Editing a minibinder against a Streptomyces TOBE domain-containing protein

The target was a TOBE domain-containing protein from Streptomyces, possibly a single domain of it.

Target sequence: MDPWLASFVGDAVFVPGTADKDVATTALGRIPLAAAPAGRREGLVFLRPEQLRLAEPDGADAEGVVTDVRFFGHDALVTVAVAGLDEPVDIRTAAPLRVEPGRRVGVRLTGEATLHPGTA

Starting binder sequence: SSEEEEEEDLEMLMRFIKFMLEMMRRLIEELERRLREGGGEDEELKDLLYRAKRKFRFFVKIYKKLAEKSRNQ

All structures and outcomes here were computed predictions, and none came from an assay.

The first candidate was L27D/K55E. Binder L27 lay against target M1 and A6, and K55 hydrogen-bonded to the backbone of target A12. With these edits, the binder was predicted to bind far worse. No reliable complex emerged. Aspartate probably suited the nonpolar patch poorly, and glutamate could not donate lysine's hydrogen bond.

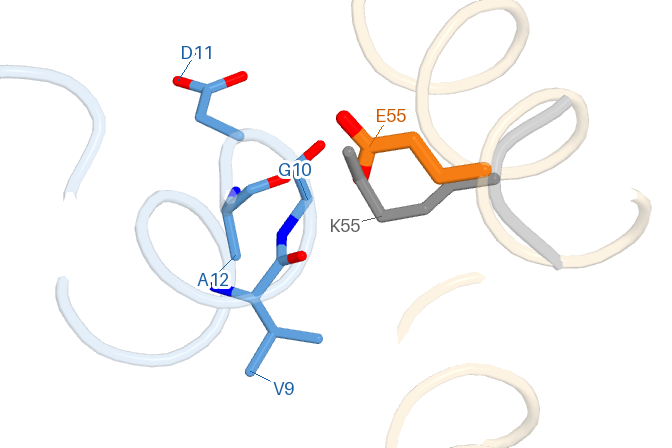
K55E overlaid on the parent's pose near target V9, G10, D11 and A12, with the old side chain gray, the new one orange and target residues blue. Dashes in these pictures mark polar contacts in a single prediction; the text counts only contacts that most of the models share.

Next came L13E/F58E, at binder residues that touched target G118 and E87, respectively. The pair was evaluated for its effect on binding, and the computed call was strongly unfavorable. The binder could not be placed with confidence. Both edits traded hydrophobic surface for negative charge, and E58 may have been repelled by target E87.

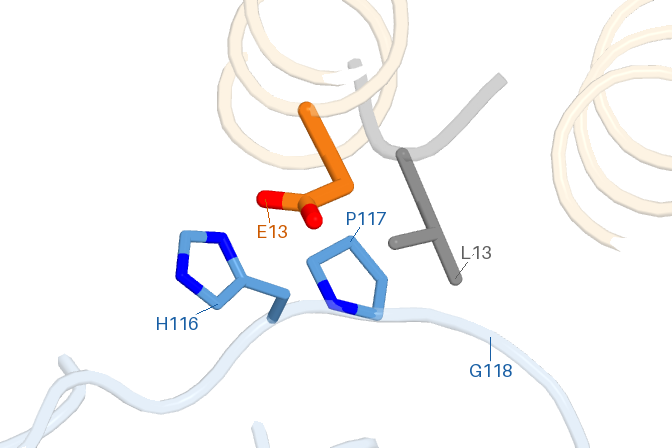
L13E beside target H116, P117 and G118.

L13I/I17L changed the binder leucine on target G118 and an isoleucine that grazed target L44. As far as predicted binding went, the pair was highly detrimental. No dependable pose remained to explain why. Since these swaps preserved size and hydrophobicity, side-chain branching may have mattered.

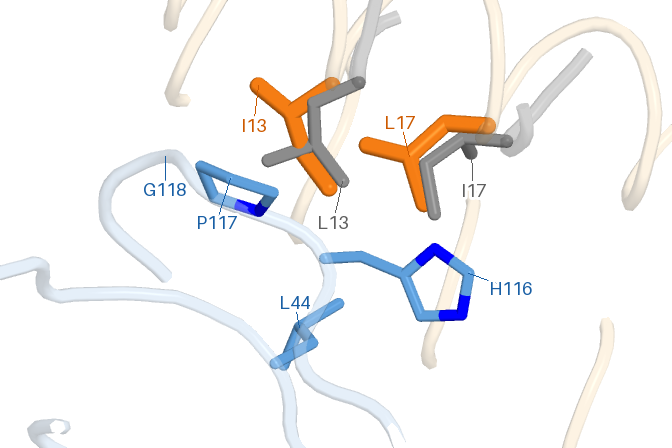
L13I/I17L with target L44, H116, P117 and G118.

In F16L/I62L, the outgoing phenylalanine rested on target F14 and H116, and the isoleucine on target L44. Given these edits, the binder was expected to bind much more weakly. Its placement became uncertain. Leucine may have been a poor substitute for a ring against the target's aromatic residues, though I62L could also have contributed.

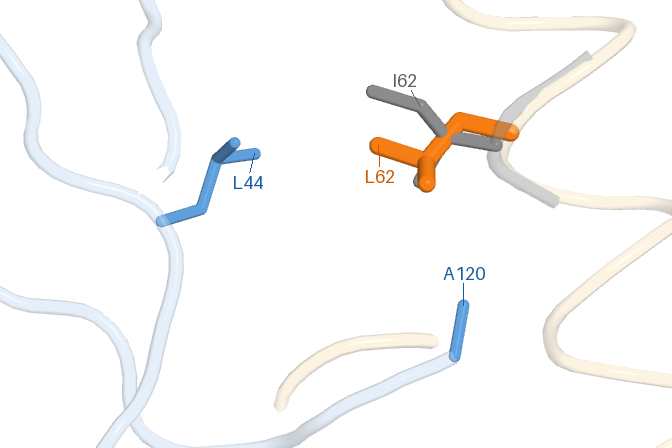
I62L overlaid on the parent's pose near target L44 and A120.

M24Y/D47S replaced a methionine touching target V9 and an aspartate that lay against target F72 and formed a salt bridge with target R70. The computed verdict on binding was unfavorable. Y24 kept the V9 contact and added a hydrogen bond to its backbone, while S47 reached only F72. Binder K65 also left target A120. Losing the salt bridge plausibly outweighed the new bond.

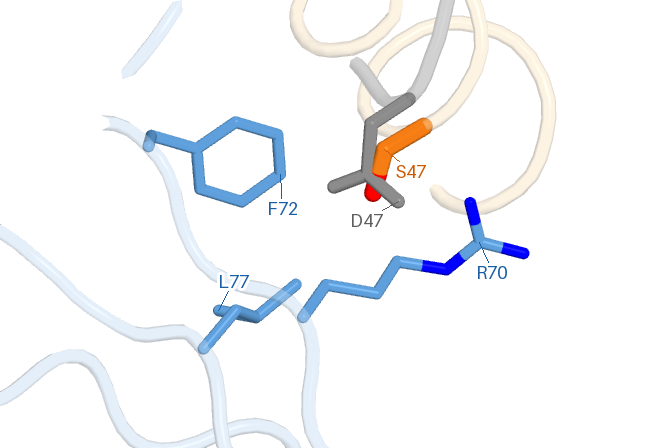
D47S with target R70, F72 and L77.

F16Q/K55E altered the binder's ring on target F14 and H116 and its hydrogen-bond donor to target A12. For modelled binding, this was severely detrimental. No credible pose was found. Glutamine offered less nonpolar surface, and E55 would have put an acid near target D11; either could have been responsible.

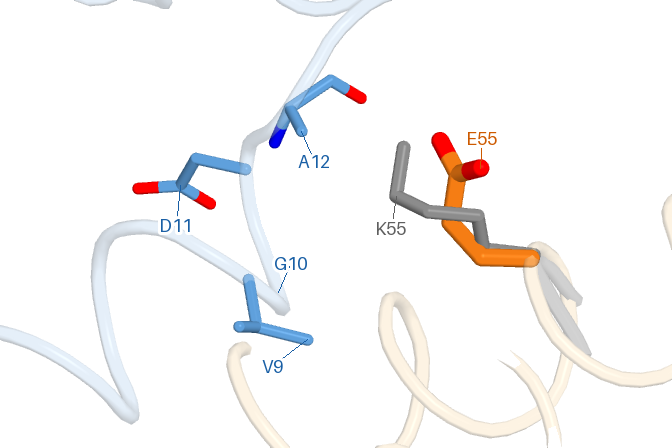
K55E overlaid on the parent's pose beside target V9 through A12.

F16Y/K55N revisited the same binder positions, facing target F14, H116 and A12. So edited, the binder was predicted to bind far less well. The complex was again unresolved. Although tyrosine kept the ring, its hydroxyl may not have fitted, or asparagine may have been too short to reach the target backbone.

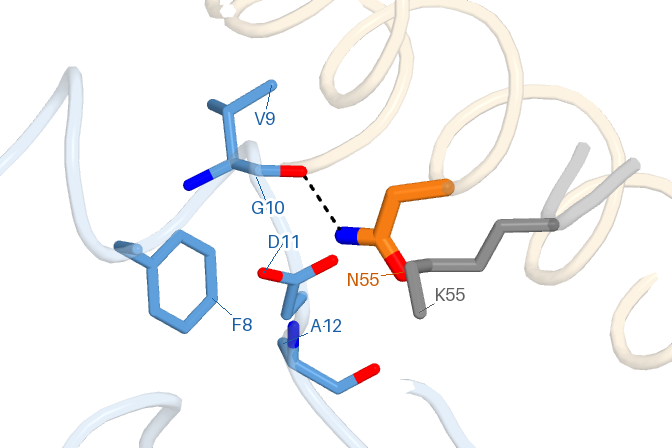
K55N near target F8, V9, G10, D11 and A12.

The next candidate was E44M/K69Q. Binder E44 touched target F72 and paired with R92, close to the like-charged D75. Binder K69 hydrogen-bonded to target T119 and lay along A120. The predicted effect on binding was strongly unfavorable. M44 kept only F72, Q69 merely brushed A120, and binder K65 and L66 lost A120 too. The binder's second helix had apparently loosened at both ends.

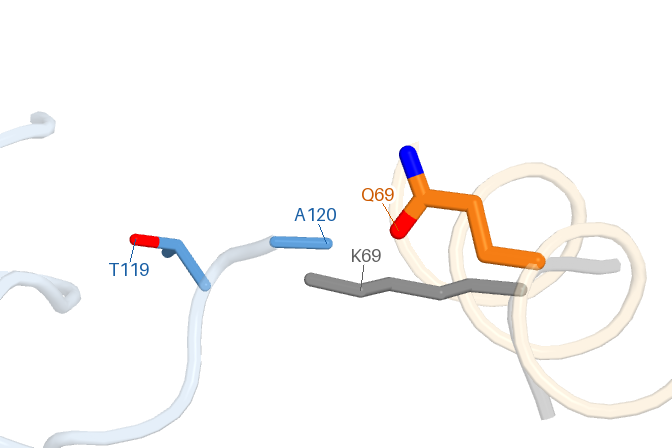
K69Q with target T119 and A120.

L13R/L48W replaced binder leucines that sat against target G118 and G10. As far as computed binding went, the pair was about neutral. R13 met target P117 and hydrogen-bonded to the T119 backbone, while W48 only skimmed target A6, G10 and D11. Binder M12, F16 and I17 gained contacts with the target's tail, but K69 lost its bonds to T119. Gains and losses seemed to cancel, and the parent sequence was kept.

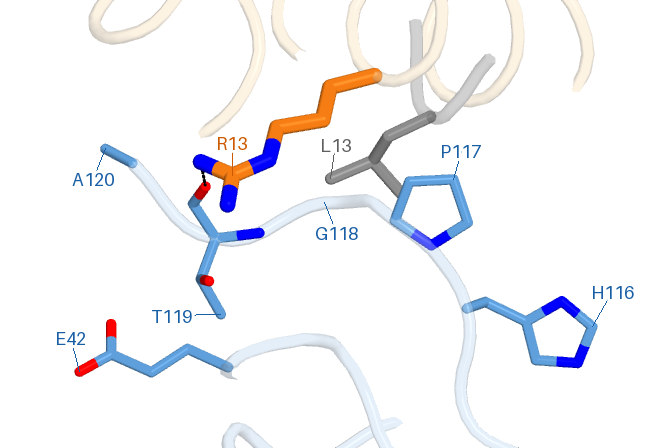
L13R with target E42 and H116 through A120.

In R26W/R54K, binder R26 had no consistent target partner, whereas R54 formed a salt bridge with target D90. With this pair, the binder was expected to bind worse. W26 reached target L5, but K54 hardly met D90. Arginine's reach and broad charged tip probably held that acid better than lysine could.

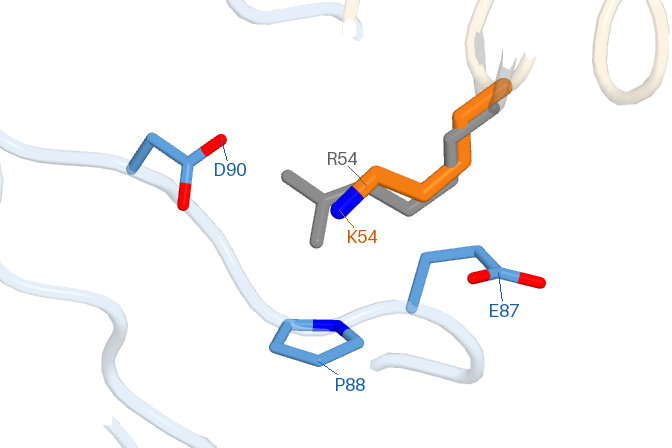
R54K near target E87, P88 and D90.

L27F/R51Q changed the leucine on target M1 and A6 and an arginine that paired with target D11 and lay against L77 and D90, near R92. The computed call on binding was heavily unfavorable. The prediction settled on no trustworthy arrangement. Glutamine could not preserve the salt bridge, and phenylalanine may have been too bulky.

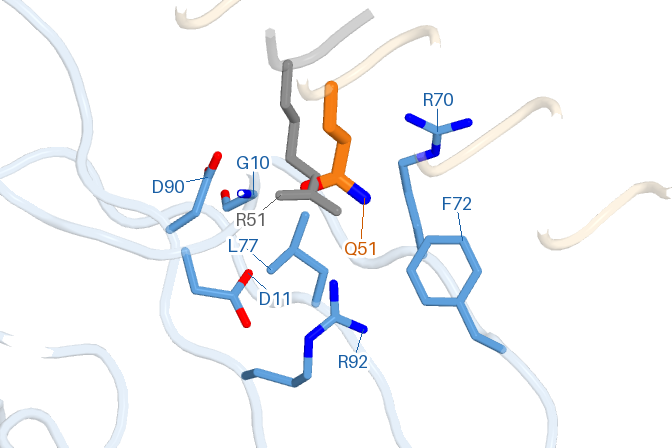
R51Q among target G10, D11, R70, F72, L77, D90 and R92.

F58I/K69Y edited the binder residues touching target E87 and the T119–A120 end of the target chain. For predicted binding, the combination was very detrimental. No convincing pose was obtained. Isoleucine lacked the ring's broad face, and tyrosine may have been unable to reproduce lysine's bonds to target T119.

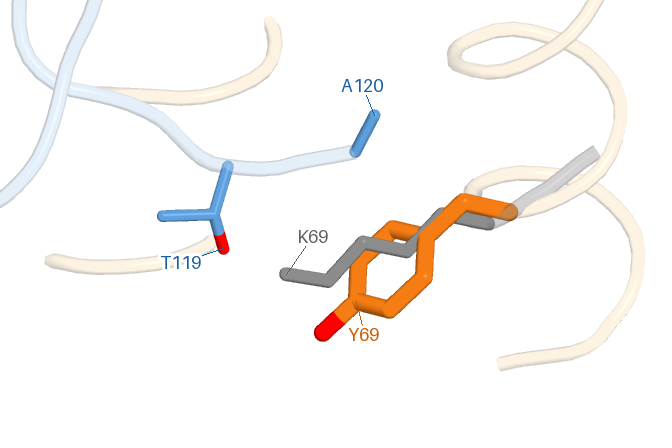
K69Y overlaid on the parent's pose by target T119 and A120.

L13R/K55L replaced the leucine on target G118 and the lysine bonded to the target A12 backbone. Given these edits, the binder was predicted to bind less well. R13 again engaged target P117 and T119. L55 touched target F14 but offered no hydrogen bond, and binder F16 lost F14. Since L13R had appeared in a neutral candidate, K55L was the likelier cause.

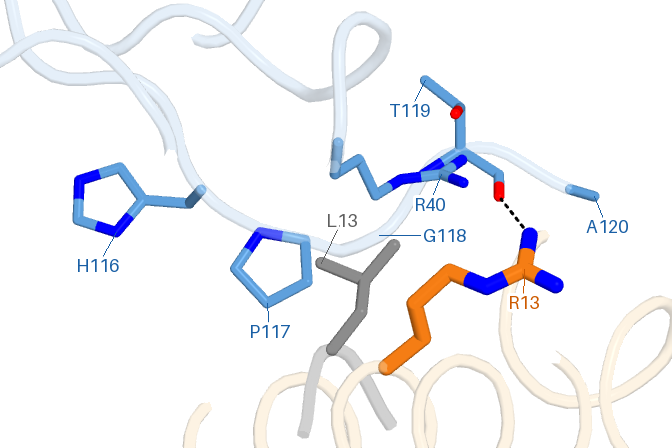
L13R with target R40 and H116 through A120.

E44K/K55I reversed the charge facing target R92 and F72 and changed the donor to target A12. The modelled effect on binding was unfavorable. The pose shifted: K44 had no lasting contact, I55 lay against target V9, and binder F16 came off target F14. Repulsion from R92 and the missing backbone bond were both plausible causes.

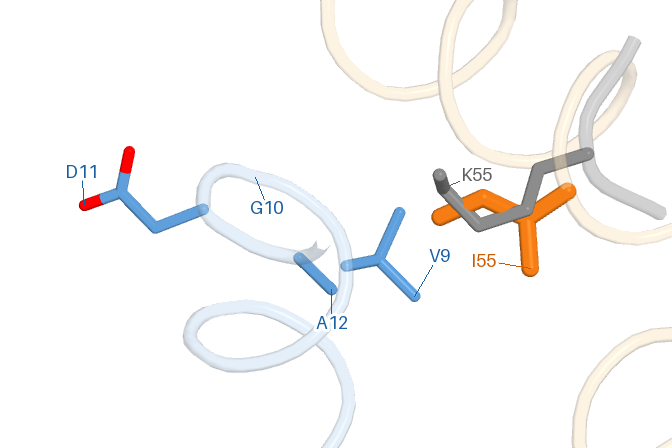
K55I beside target V9, G10, D11 and A12.

E5Q/M24Y changed a binder glutamate with no regular target contact and the methionine on target V9. As far as predicted binding went, the pair was beneficial, and it became the parent sequence. Q5 lay against target R41, and Y24 again both touched V9 and hydrogen-bonded to its backbone. Binder L13 gained target H116, while F58 moved from target E87 to F14. Tyrosine probably helped by combining a nonpolar ring with a donor, this time with binder D47 intact, but its share could not be separated from that of E5Q.

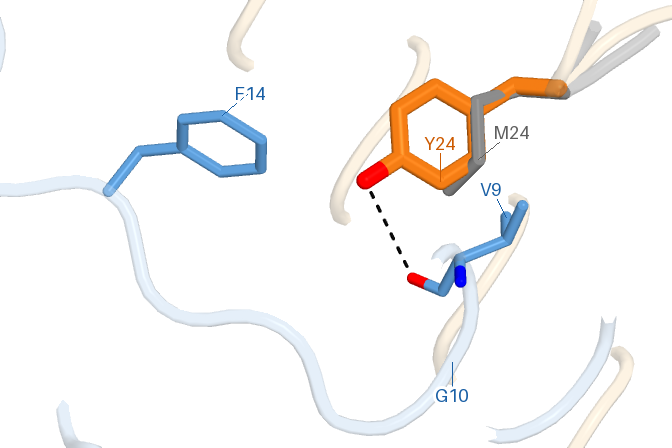
M24Y with target V9, G10 and F14.

On this parent sequence, F59W/K61R replaced a ring resting on target F14 and a lysine with no stable partner. With these edits, the binder was expected to bind far worse. It had no reliable placement. The larger tryptophan may have crowded the space around target F14.

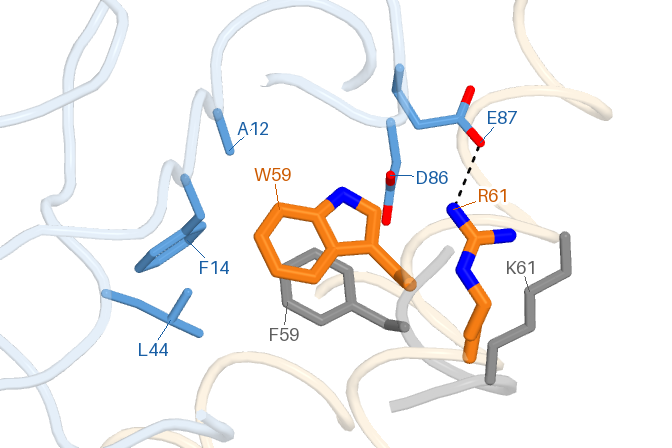
F59W/K61R near target A12, F14, L44, D86 and E87.

R15A/K61R involved binder residues that made no persistent target contact. The computed call on binding was roughly neutral, so the parent sequence stayed. A15 remained out of contact, and R61 formed a salt bridge with target E87, perhaps too exposed to add much. Tolerance of K61R here pointed to F59W as the previous candidate's problem.

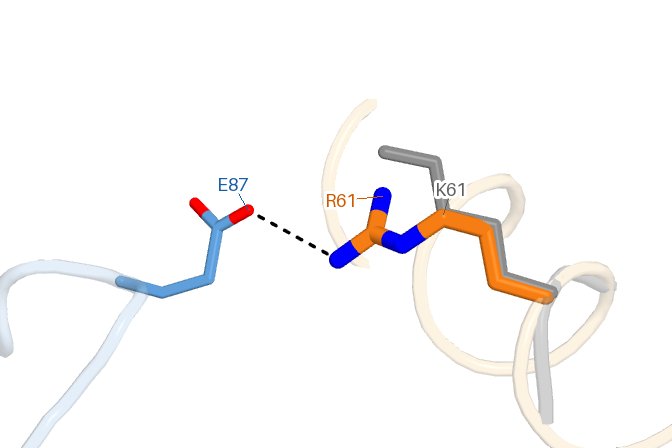
K61R with target E87.

E30D/F58W changed a binder glutamate without a settled contact and the phenylalanine now on target F14. For modelled binding, the pair was beneficial, and it was carried forward. D30 touched target M1, and W58 spanned target F14, L44 and E87, though binder L13 lost target H116. The broader ring plausibly covered this patch more fully, but neither edit was tested alone.

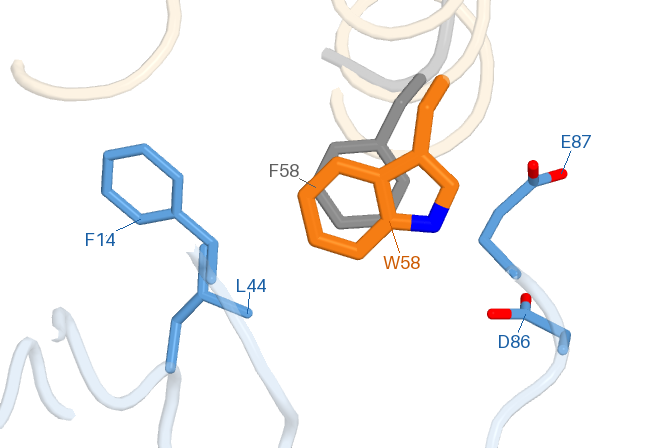
F58W with target F14, L44, D86 and E87.

The best design was therefore E5Q/M24Y/E30D/F58W, predicted to bind far better than the starting binder, with a confidently modelled interface.

Final binder sequence: SSEEQEEEDLEMLMRFIKFMLEMYRRLIEDLERRLREGGGEDEELKDLLYRAKRKFRWFVKIYKKLAEKSRNQ

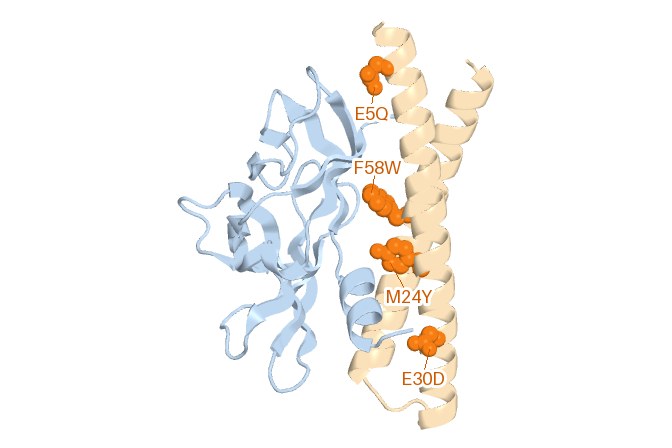
The final complex, with the target pale blue, the binder pale orange and side chains that differ from the start as orange spheres.

Taken together, the predictions favored a nonpolar core around target F14, built from binder F16, M20, F59 and a large aromatic residue at 58 that also reached target L44. Along the target's first helix, they favored binder L27 against M1 and A6, and Y24 bonding to the V9 backbone. Binder Q5 and D30 added contacts with target R41 and M1.

The preferred polar contacts matched the target's charges: binder acids at 9, 44 and 47 faced target R41, R92 and R70, and arginines at 51 and 54 faced target D11 and D90. Long, flexible donors were favored for the target backbone, with binder K55 at G10 and A12 and K69 at T119.

Because edits came in pairs, individual blame remained an inference. Still, the predictions argued against breaking those salt bridges, replacing binder K55 or K69, putting acids at nonpolar binder positions 13, 27 or 58, and enlarging F59. Even conservative swaps at binder 13, 16, 17 and 62 appeared in candidates predicted to bind far worse, so similar chemistry alone did not ensure a fit.